# Fitting a minibinder to an ImmA/IrrE family metallo-endopeptidase

How does a small protein hold a surface where oily side chains, charges and exposed backbone lie side by side? Nonpolar groups need close cover, while polar groups taken out of water need new partners. That is the problem posed by this site on an ImmA/IrrE family metallo-endopeptidase from unclassified Candidatus Saccharibacteria.

Target sequence, possibly one domain of the protein: MVANGSPKTYTLESIEKVASDLHRDYADQKSLITIRQLKNLAESIGATVELVVFKPDTVSARVSGEDGSYKIQISESEPLPRQKFSLAHEIGHIILHDVDKEKEFVEYRKPILDYADSSLLYKETQANAFAAALLIPKEDAINVWDSVKDIDDFAEMFEVSKAAAYNRLSNLGLLEL

Starting binder, 74 residues: MLSPDDIFEAMRAALRYARARGWSREETRRFLRALGERFPVELPPAPPGTPLARIHDRLAEAGEEERARRRRRR

All structures and binding outcomes here come from a predictive model, and none is measured. Each round edits the best design so far and is compared with it. Edited residues always belong to the binder.

## Round 1: Phe39 to Leu

Phe39, in the loop between the binder's second and third helices, grazes target Tyr10. What happens when it becomes Leu?

Result: Predicted binding is about the same, and the edit is not kept. Leu39 brushes target Tyr10 and Thr11, so one marginal nonpolar contact seems to stand in for another.

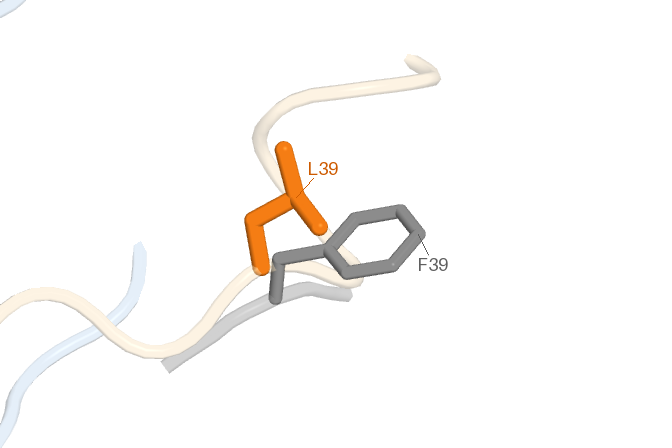
Phe39 to Leu, with no target residue near enough to draw; close-ups show old side chains in gray, new ones in orange and target residues in blue. These views use one predicted model apiece and draw its polar contacts as dashes; only those that persist from model to model count as bonds in the text.

## Round 2: Phe39 to Leu, Glu42 to Asp, Leu43 to Lys, Arg58 to Tyr

In the loop, Phe39 skims target Tyr10, Glu42 rests on target Pro7, and Leu43 covers target Lys8, Thr9 and Tyr10, pairing backbones with Lys8. Arg58, in the third helix, meets target Val18 and forms salt bridges with Asp21 and Asp25. How do these replacements fare together?

Result: The variant is predicted to bind far more weakly and is dropped. The model finds no reliable placement for it. Leu39 was neutral alone, so suspicion falls on the others, perhaps the charge added at 43 or removed at 58.

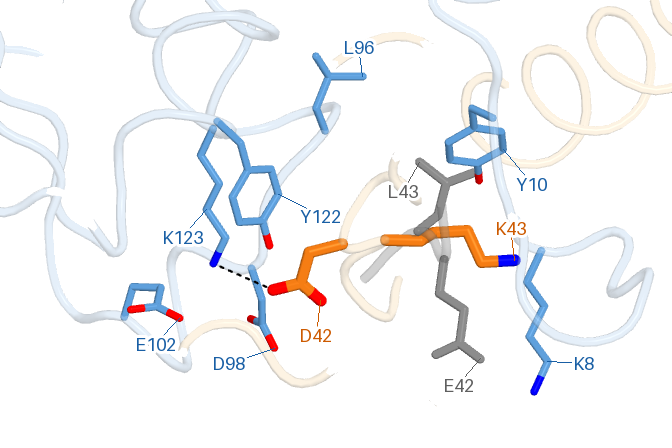
Leu43 to Lys and Glu42 to Asp, with target residues including Lys8, Tyr10, Leu96 and Asp98.

## Round 3: Pro40 to Val

The loop's Pro40 lies against target Thr9. What does Val do in its place?

Result: The design is predicted to bind more tightly, and Val40 is kept. It still touches Thr9, while binder Arg25 gains a salt bridge with target Asp114 and binder Thr28 meets target Leu113. Valine favors an extended backbone, which may suit a loop running alongside the target's chain.

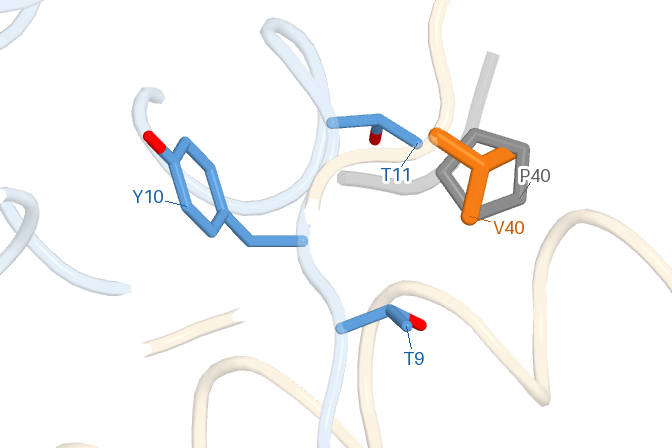
Pro40 to Val, with target Thr9, Tyr10 and Thr11.

## Round 4: Arg30 to His

Arg30, in the second helix, only just reaches target Ser170. Does changing it to His matter?

Result: Predicted binding hardly moves, so Arg30 stays. His30 has no lasting target contact, and binder Arg12 loses a hydrogen bond to target Ser118. Neither contact appears decisive here.

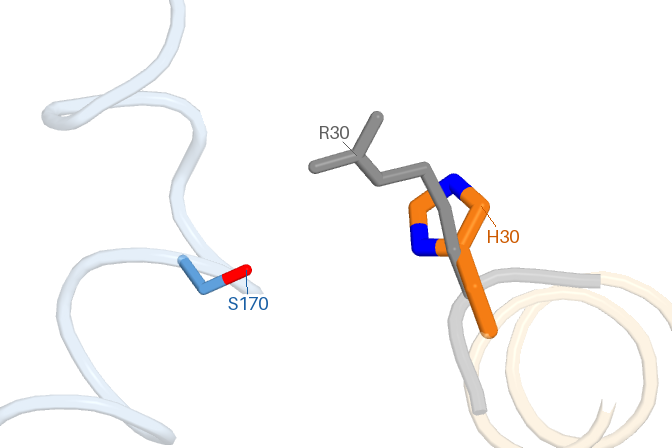
Arg30 to His, with target Ser170.

## Round 5: Phe8 to Ala

Phe8, in the first helix, leans on target Ser119 and Tyr122. What follows from trimming it to Ala?

Result: Tighter binding is predicted, and Ala8 is carried forward. It keeps Ser119 but gives up Tyr122. The contacts do not explain the gain, though a smaller side chain may let the helix settle more comfortably.

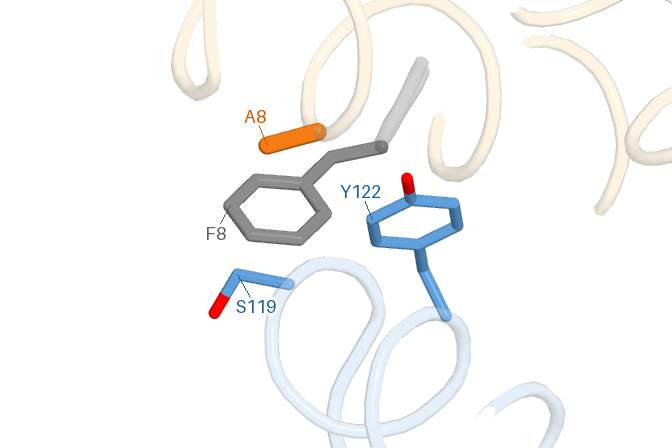
Phe8 to Ala, with target Ser119 and Tyr122.

## Round 6: Arg33 to Tyr, His56 to Arg

Arg33, in the second helix, touches target Asn171. His56, in the third, hydrogen bonds to the backbone of target Ile95. How do Tyr and Arg compare?

Result: This pair is predicted to bind more tightly, and both edits stay. Tyr33 spans target Leu12 and Asn171, Arg56 bonds to the backbone of target Ile94, Ile95 and His97, and binder Leu52 gains contact with Ile94. A ring suits a leucine neighbor, and arginine can donate to several backbone carbonyls, so either edit could contribute.

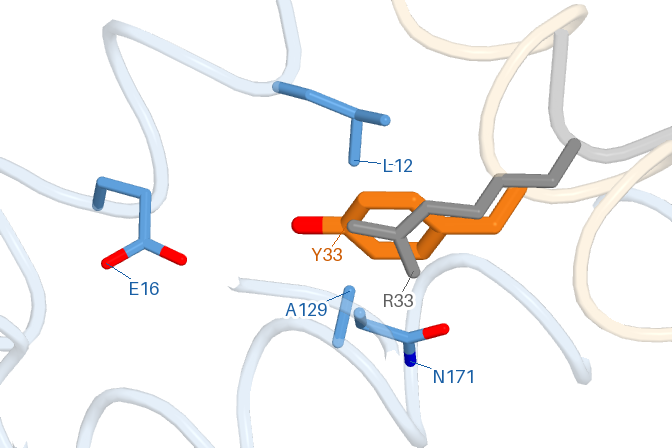
Arg33 to Tyr, with target Leu12, Glu16, Ala129 and Asn171.

## Round 7: Glu26 to Leu, Val41 to Phe, Pro51 to Val, Arg69 to Gly

Glu26, in the second helix, touches target Tyr166 and hydrogen bonds to Ser170. The loop's Val41 pairs backbones with target Tyr10 and contacts Tyr10 and Tyr122. In the third helix, Pro51 meets target Ser44, and Arg69 forms a salt bridge with target Glu13. What is the combined effect?

Result: The variant is predicted to bind more weakly and is set aside. Leu26 only grazes its partners, Gly69 loses the bridge, and Val51 keeps Ser44. Phe41 additionally reaches target Gln126, while binder Met11 leaves target Leu121. Lost polar contacts or crowding could be responsible.

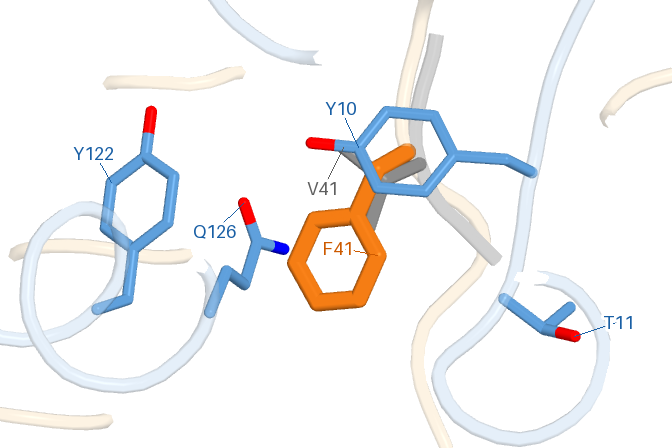
Val41 to Phe, with target Tyr10, Thr11, Tyr122 and Gln126.

## Round 8: Asp57 to Thr

Asp57, in the third helix, forms a salt bridge with target Lys8. What if it becomes the uncharged Thr?

Result: The prediction is essentially unchanged, and Asp57 remains. Thr57 makes only glancing contact with Lys8. The bridge probably adds little, as is common when water competes for both charges.

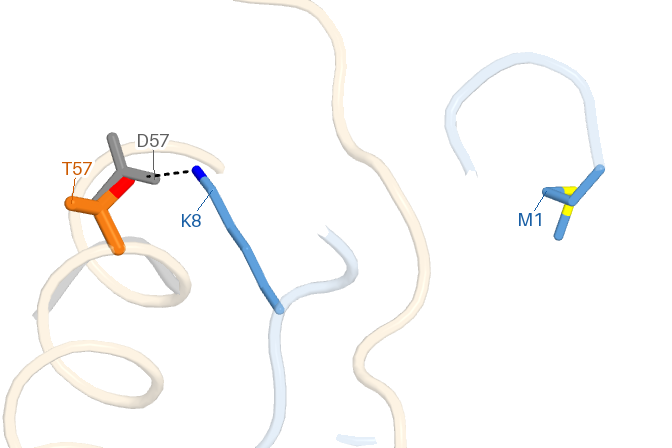
Asp57 to Thr, with target Met1 and Lys8.

## Round 9: Arg25 to Asp, Arg30 to His, Glu42 to Ile, Leu43 to Val

In the second helix, Arg25 touches target Pro111 and bridges to Asp114, while Arg30 brushes target Ser170, Asn171 and Leu177. In the loop, Glu42 rests on target Pro7, and Leu43 lies along target Lys8 to Tyr10. Where does this combination lead?

Result: It is predicted to bind more tightly, and all four edits are kept. Asp25 retains Pro111 and trades the bridge for a hydrogen bond to the backbone of target Ile112. His30 now bonds to Ser170 and Asn171, and binder Arg19, Thr28 and Arg29 gain contacts at target Ile112 and Leu113.

Ile42 and Val43 preserve the old contacts, and their branched side chains may steady the extended loop. No single edit can take the credit, and His30 alone was neutral earlier.

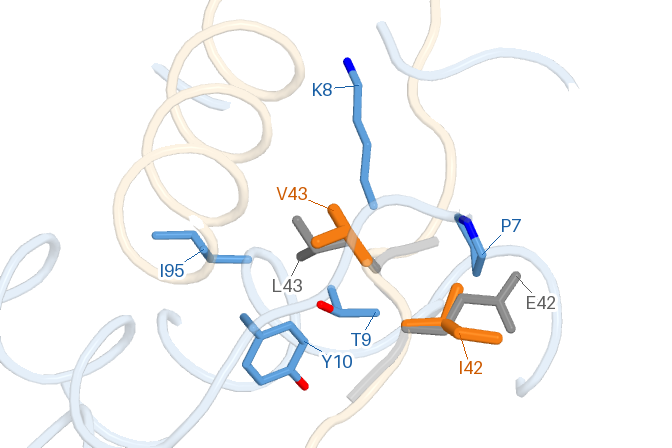
Leu43 to Val and Glu42 to Ile, with target Pro7, Lys8, Thr9, Tyr10 and Ile95.

## Round 10: Glu37 to Ser, Val40 to Leu, Arg58 to Lys, Ala60 to Leu

Glu37, in the second helix, touches target Leu12, and Val40 touches target Thr9. In the third helix, Arg58 bridges to target Asp21, and Ala60 sits against target Lys8. How does the design respond?

Result: Far weaker binding is predicted, and the edits are discarded. Ser37 and Leu40 keep their partners, and Leu60 also reaches Thr9. Lys58, though still positive, loses the bridge and merely skims target Val18. That loss or extra bulk beside the target's loop may be the cause.

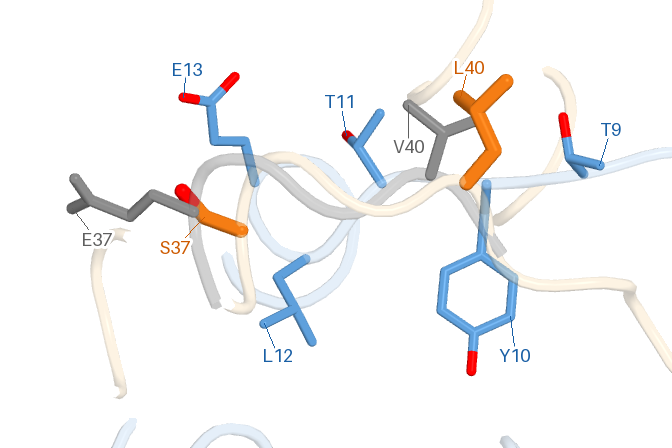
Val40 to Leu and Glu37 to Ser, with target Thr9 through Glu13.

## Round 11: Phe39 to Tyr, Leu59 to Ile

Phe39 now rests against target Tyr122. Leu59, in the third helix, sits among target Tyr10, Ser14, Val18 and Leu96. What comes of these chemically similar replacements?

Result: The pair is predicted to bind much more weakly and is not kept. Tyr39 leaves Tyr122 and grazes target Tyr10 and Thr11. Ile59 keeps Tyr10 and Val18 but loses Ser14 and Leu96. Isoleucine branches nearer the backbone and may fill the pocket poorly, though Tyr39 could share the blame.

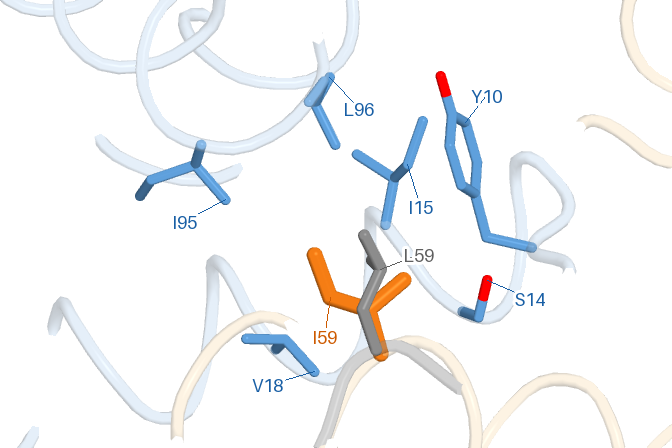
Leu59 to Ile, with target Tyr10, Ser14, Ile15, Val18, Ile95 and Leu96.

## Round 12: Tyr33 to Ser, Pro45 to Ser

Tyr33 contacts target Leu12, Ala129 and Asn171, while the loop's Pro45 lightly touches target Asp98. What does serine do at both positions?

Result: Predicted binding weakens sharply, so neither edit stays. Neither serine holds a steady target contact. Losing the broad tyrosine ring is the likelier cause, although removing proline may also loosen the loop.

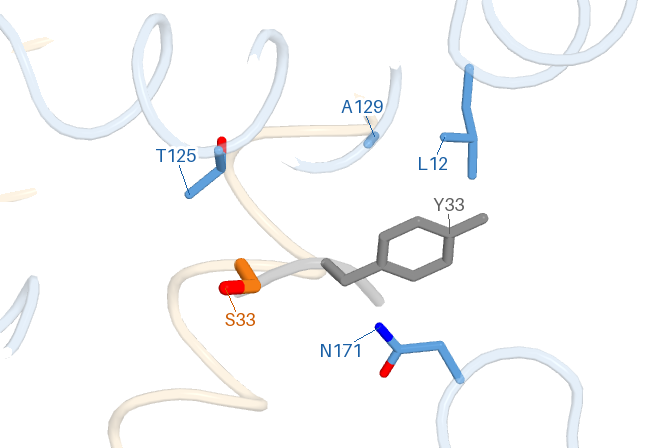
Tyr33 to Ser, with target Leu12, Thr125, Ala129 and Asn171.

## Round 13: Arg56 to His

Arg56 hydrogen bonds to the backbone of target Ile94, Ile95 and His97. What happens when the original His returns?

Result: The design is predicted to bind more weakly, and Arg56 stays. His56 bonds only to Ile95, and binder Val41 and Val43 lose some contact with target Lys8 to Tyr10. This lone edit supports a role for arginine, probably through its reach and multiple hydrogen bond donors.

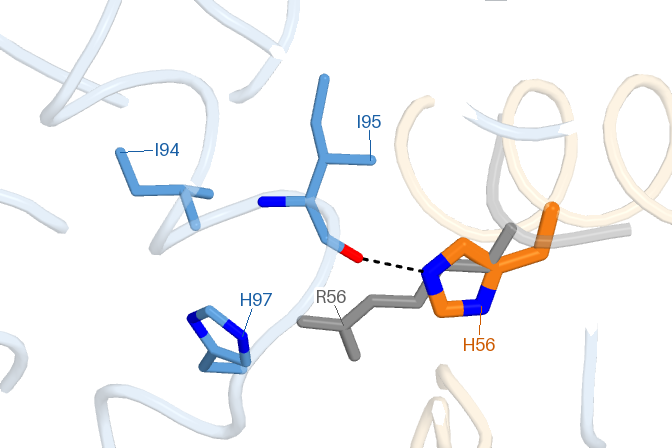
Arg56 to His, with target Ile94, Ile95 and His97.

## Round 14: Arg12 to Ile, Glu26 to Trp, Gly36 to Val, Leu59 to Tyr

Arg12, in the first helix, hydrogen bonds to target Ser118. In the second, Glu26 touches target Tyr166 and Gly36 grazes target Leu12. Leu59 occupies the pocket by target Tyr10 and Val18. How does this set perform?

Result: It is predicted to bind far more weakly and is dropped. No dependable arrangement of the complex emerges. Added bulk at 26, 36 or 59 could obstruct the fit, but the effects cannot be separated.

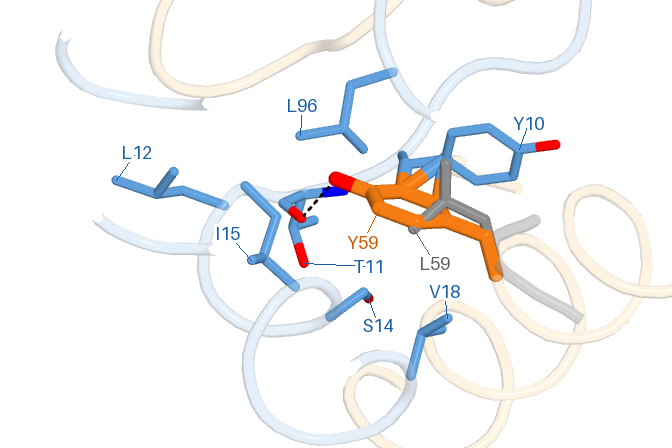
Leu59 to Tyr, with target residues including Tyr10, Ile15, Val18 and Leu96.

## Round 15: Val41 to Met

Val41 pairs backbones with target Tyr10 and nestles against Tyr10 and Tyr122. What does the longer Met do?

Result: Weaker binding is predicted, and Val41 remains. Met41 keeps those contacts and adds target Gln126, as Phe41 did. However, binder Asp25 and Thr28 lose their contacts at target Pro111 and Ile112. A larger residue here may nudge the second helix out of position.

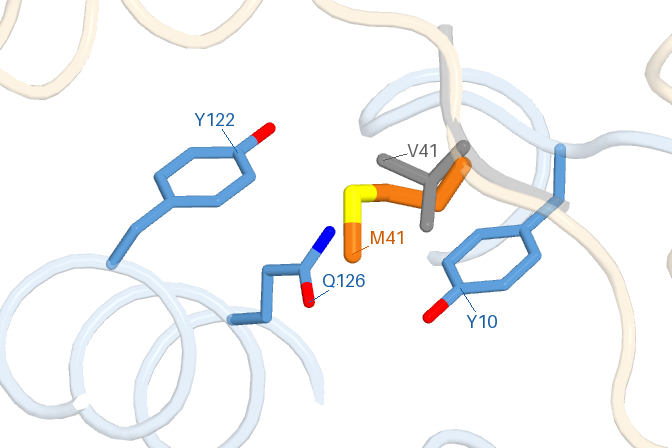
Val41 to Met, with target Tyr10, Tyr122 and Gln126.

## Round 16: Leu59 to Glu

Leu59 touches target Tyr10, Ser14, Val18 and Leu96. How does a negative side chain fare there?

Result: The variant is predicted to bind far more weakly and is discarded. The model cannot place it with confidence. A carboxylate would probably shed its water in this largely nonpolar pocket without finding a countercharge.

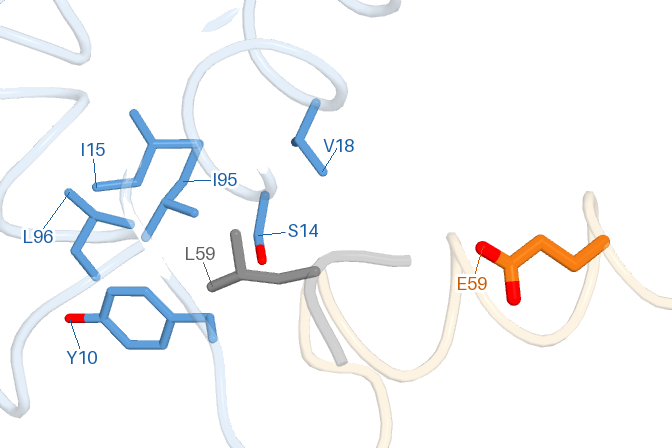
Leu59 to Glu, laid onto the earlier design's pose, with target residues including Tyr10, Val18 and Leu96.

## Round 17: Leu59 to Lys

Leu59 starts from the same seat among target Tyr10, Ser14, Val18 and Leu96. What about the positive Lys?

Result: Much weaker binding is again predicted, with no trustworthy bound position, and Leu59 stays. Since both charges fare badly, the pocket appears to need a well-fitted nonpolar group.

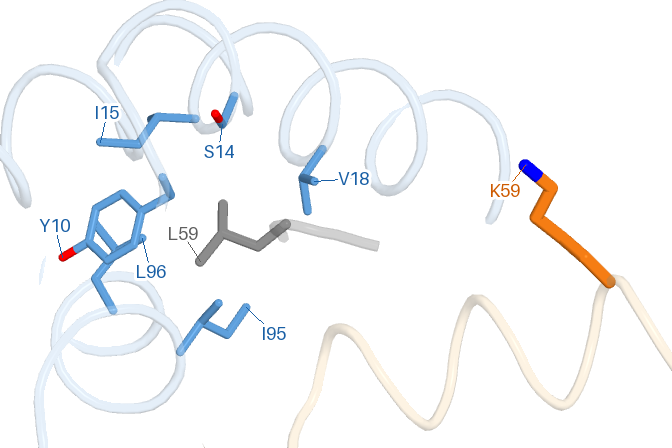
Leu59 to Lys, laid onto the earlier design's pose, with target residues including Tyr10, Val18 and Leu96.

## Round 18: Glu37 to Gln, Arg67 to Leu

Glu37 lies against target Leu12, and Arg67, in the third helix, hydrogen bonds to target Thr9. What follows when both lose their charge?

Result: The design is predicted to bind more tightly, and both edits are kept. Gln37 retains Leu12, while Leu67 only brushes target Thr9 and Thr11. Binder Gly63 loses a backbone hydrogen bond to target Ser14, and binder Arg69 loses its bridge to target Glu13. The contacts do not account for the gain, though Gln37 might ease repulsion from nearby target acids.

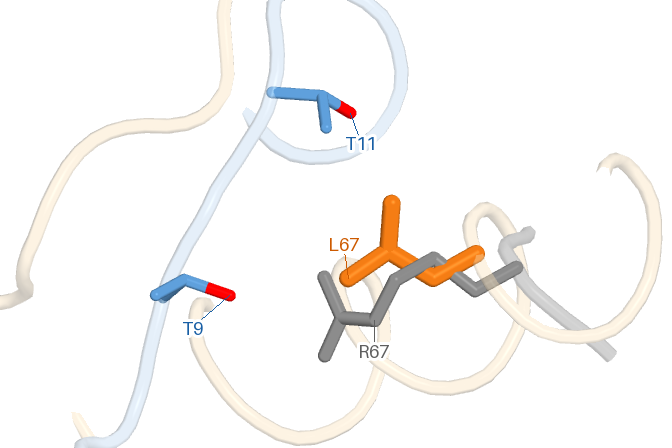
Arg67 to Leu, with target Thr9 and Thr11.

## The overall best design

The round 18 design is best, with a confidently modelled interface, and is predicted to bind far more tightly than the start. It carries Ala8, Asp25, His30, Tyr33, Gln37, Val40, Ile42, Val43, Arg56 and Leu67.

Final sequence: MLSPDDIAEAMRAALRYARARGWSDEETRHFLYALGQRFVVIVPPAPPGTPLARIRDRLAEAGEEELARRRRRR

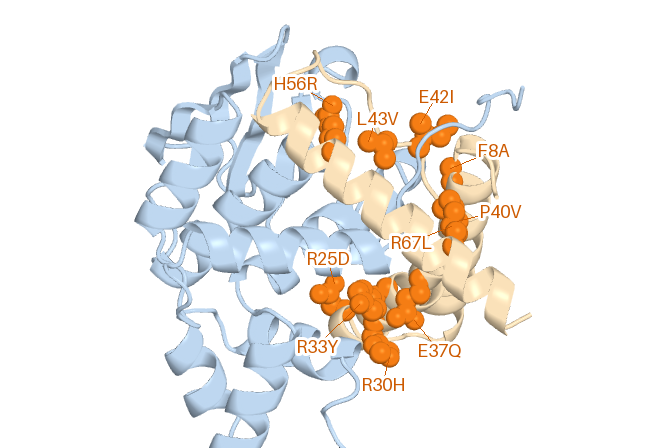
The whole final complex, with the target pale blue, the binder pale orange and side chains that differ from the start as orange spheres.

## What this target wants from a binder

The predictions favor leucine at binder position 59, in the pocket of target Tyr10, Ser14, Ile15, Val18 and Leu96. They also favor arginine at 56, reaching the backbone of target Ile94, Ile95 and His97. Evidence from combined edits supports an aromatic ring at 33, over target Leu12, and arginine at 58, facing target Asp21 and Asp25.

Along target Pro7 to Tyr10, the favored binder loop has compact, branched side chains at 40 to 43, with backbone hydrogen bonds from 41 and 43. Alanine is preferred to phenylalanine at binder position 8, beside target Ser119.

The predictions argue against charge at 59 and extra bulk at 41, and more tentatively against reshaping 59 or shrinking 33. Contacts are not all equally valuable: the salt bridge from binder Asp57 appears dispensable, and a side chain that touches more of the target can still lower predicted affinity.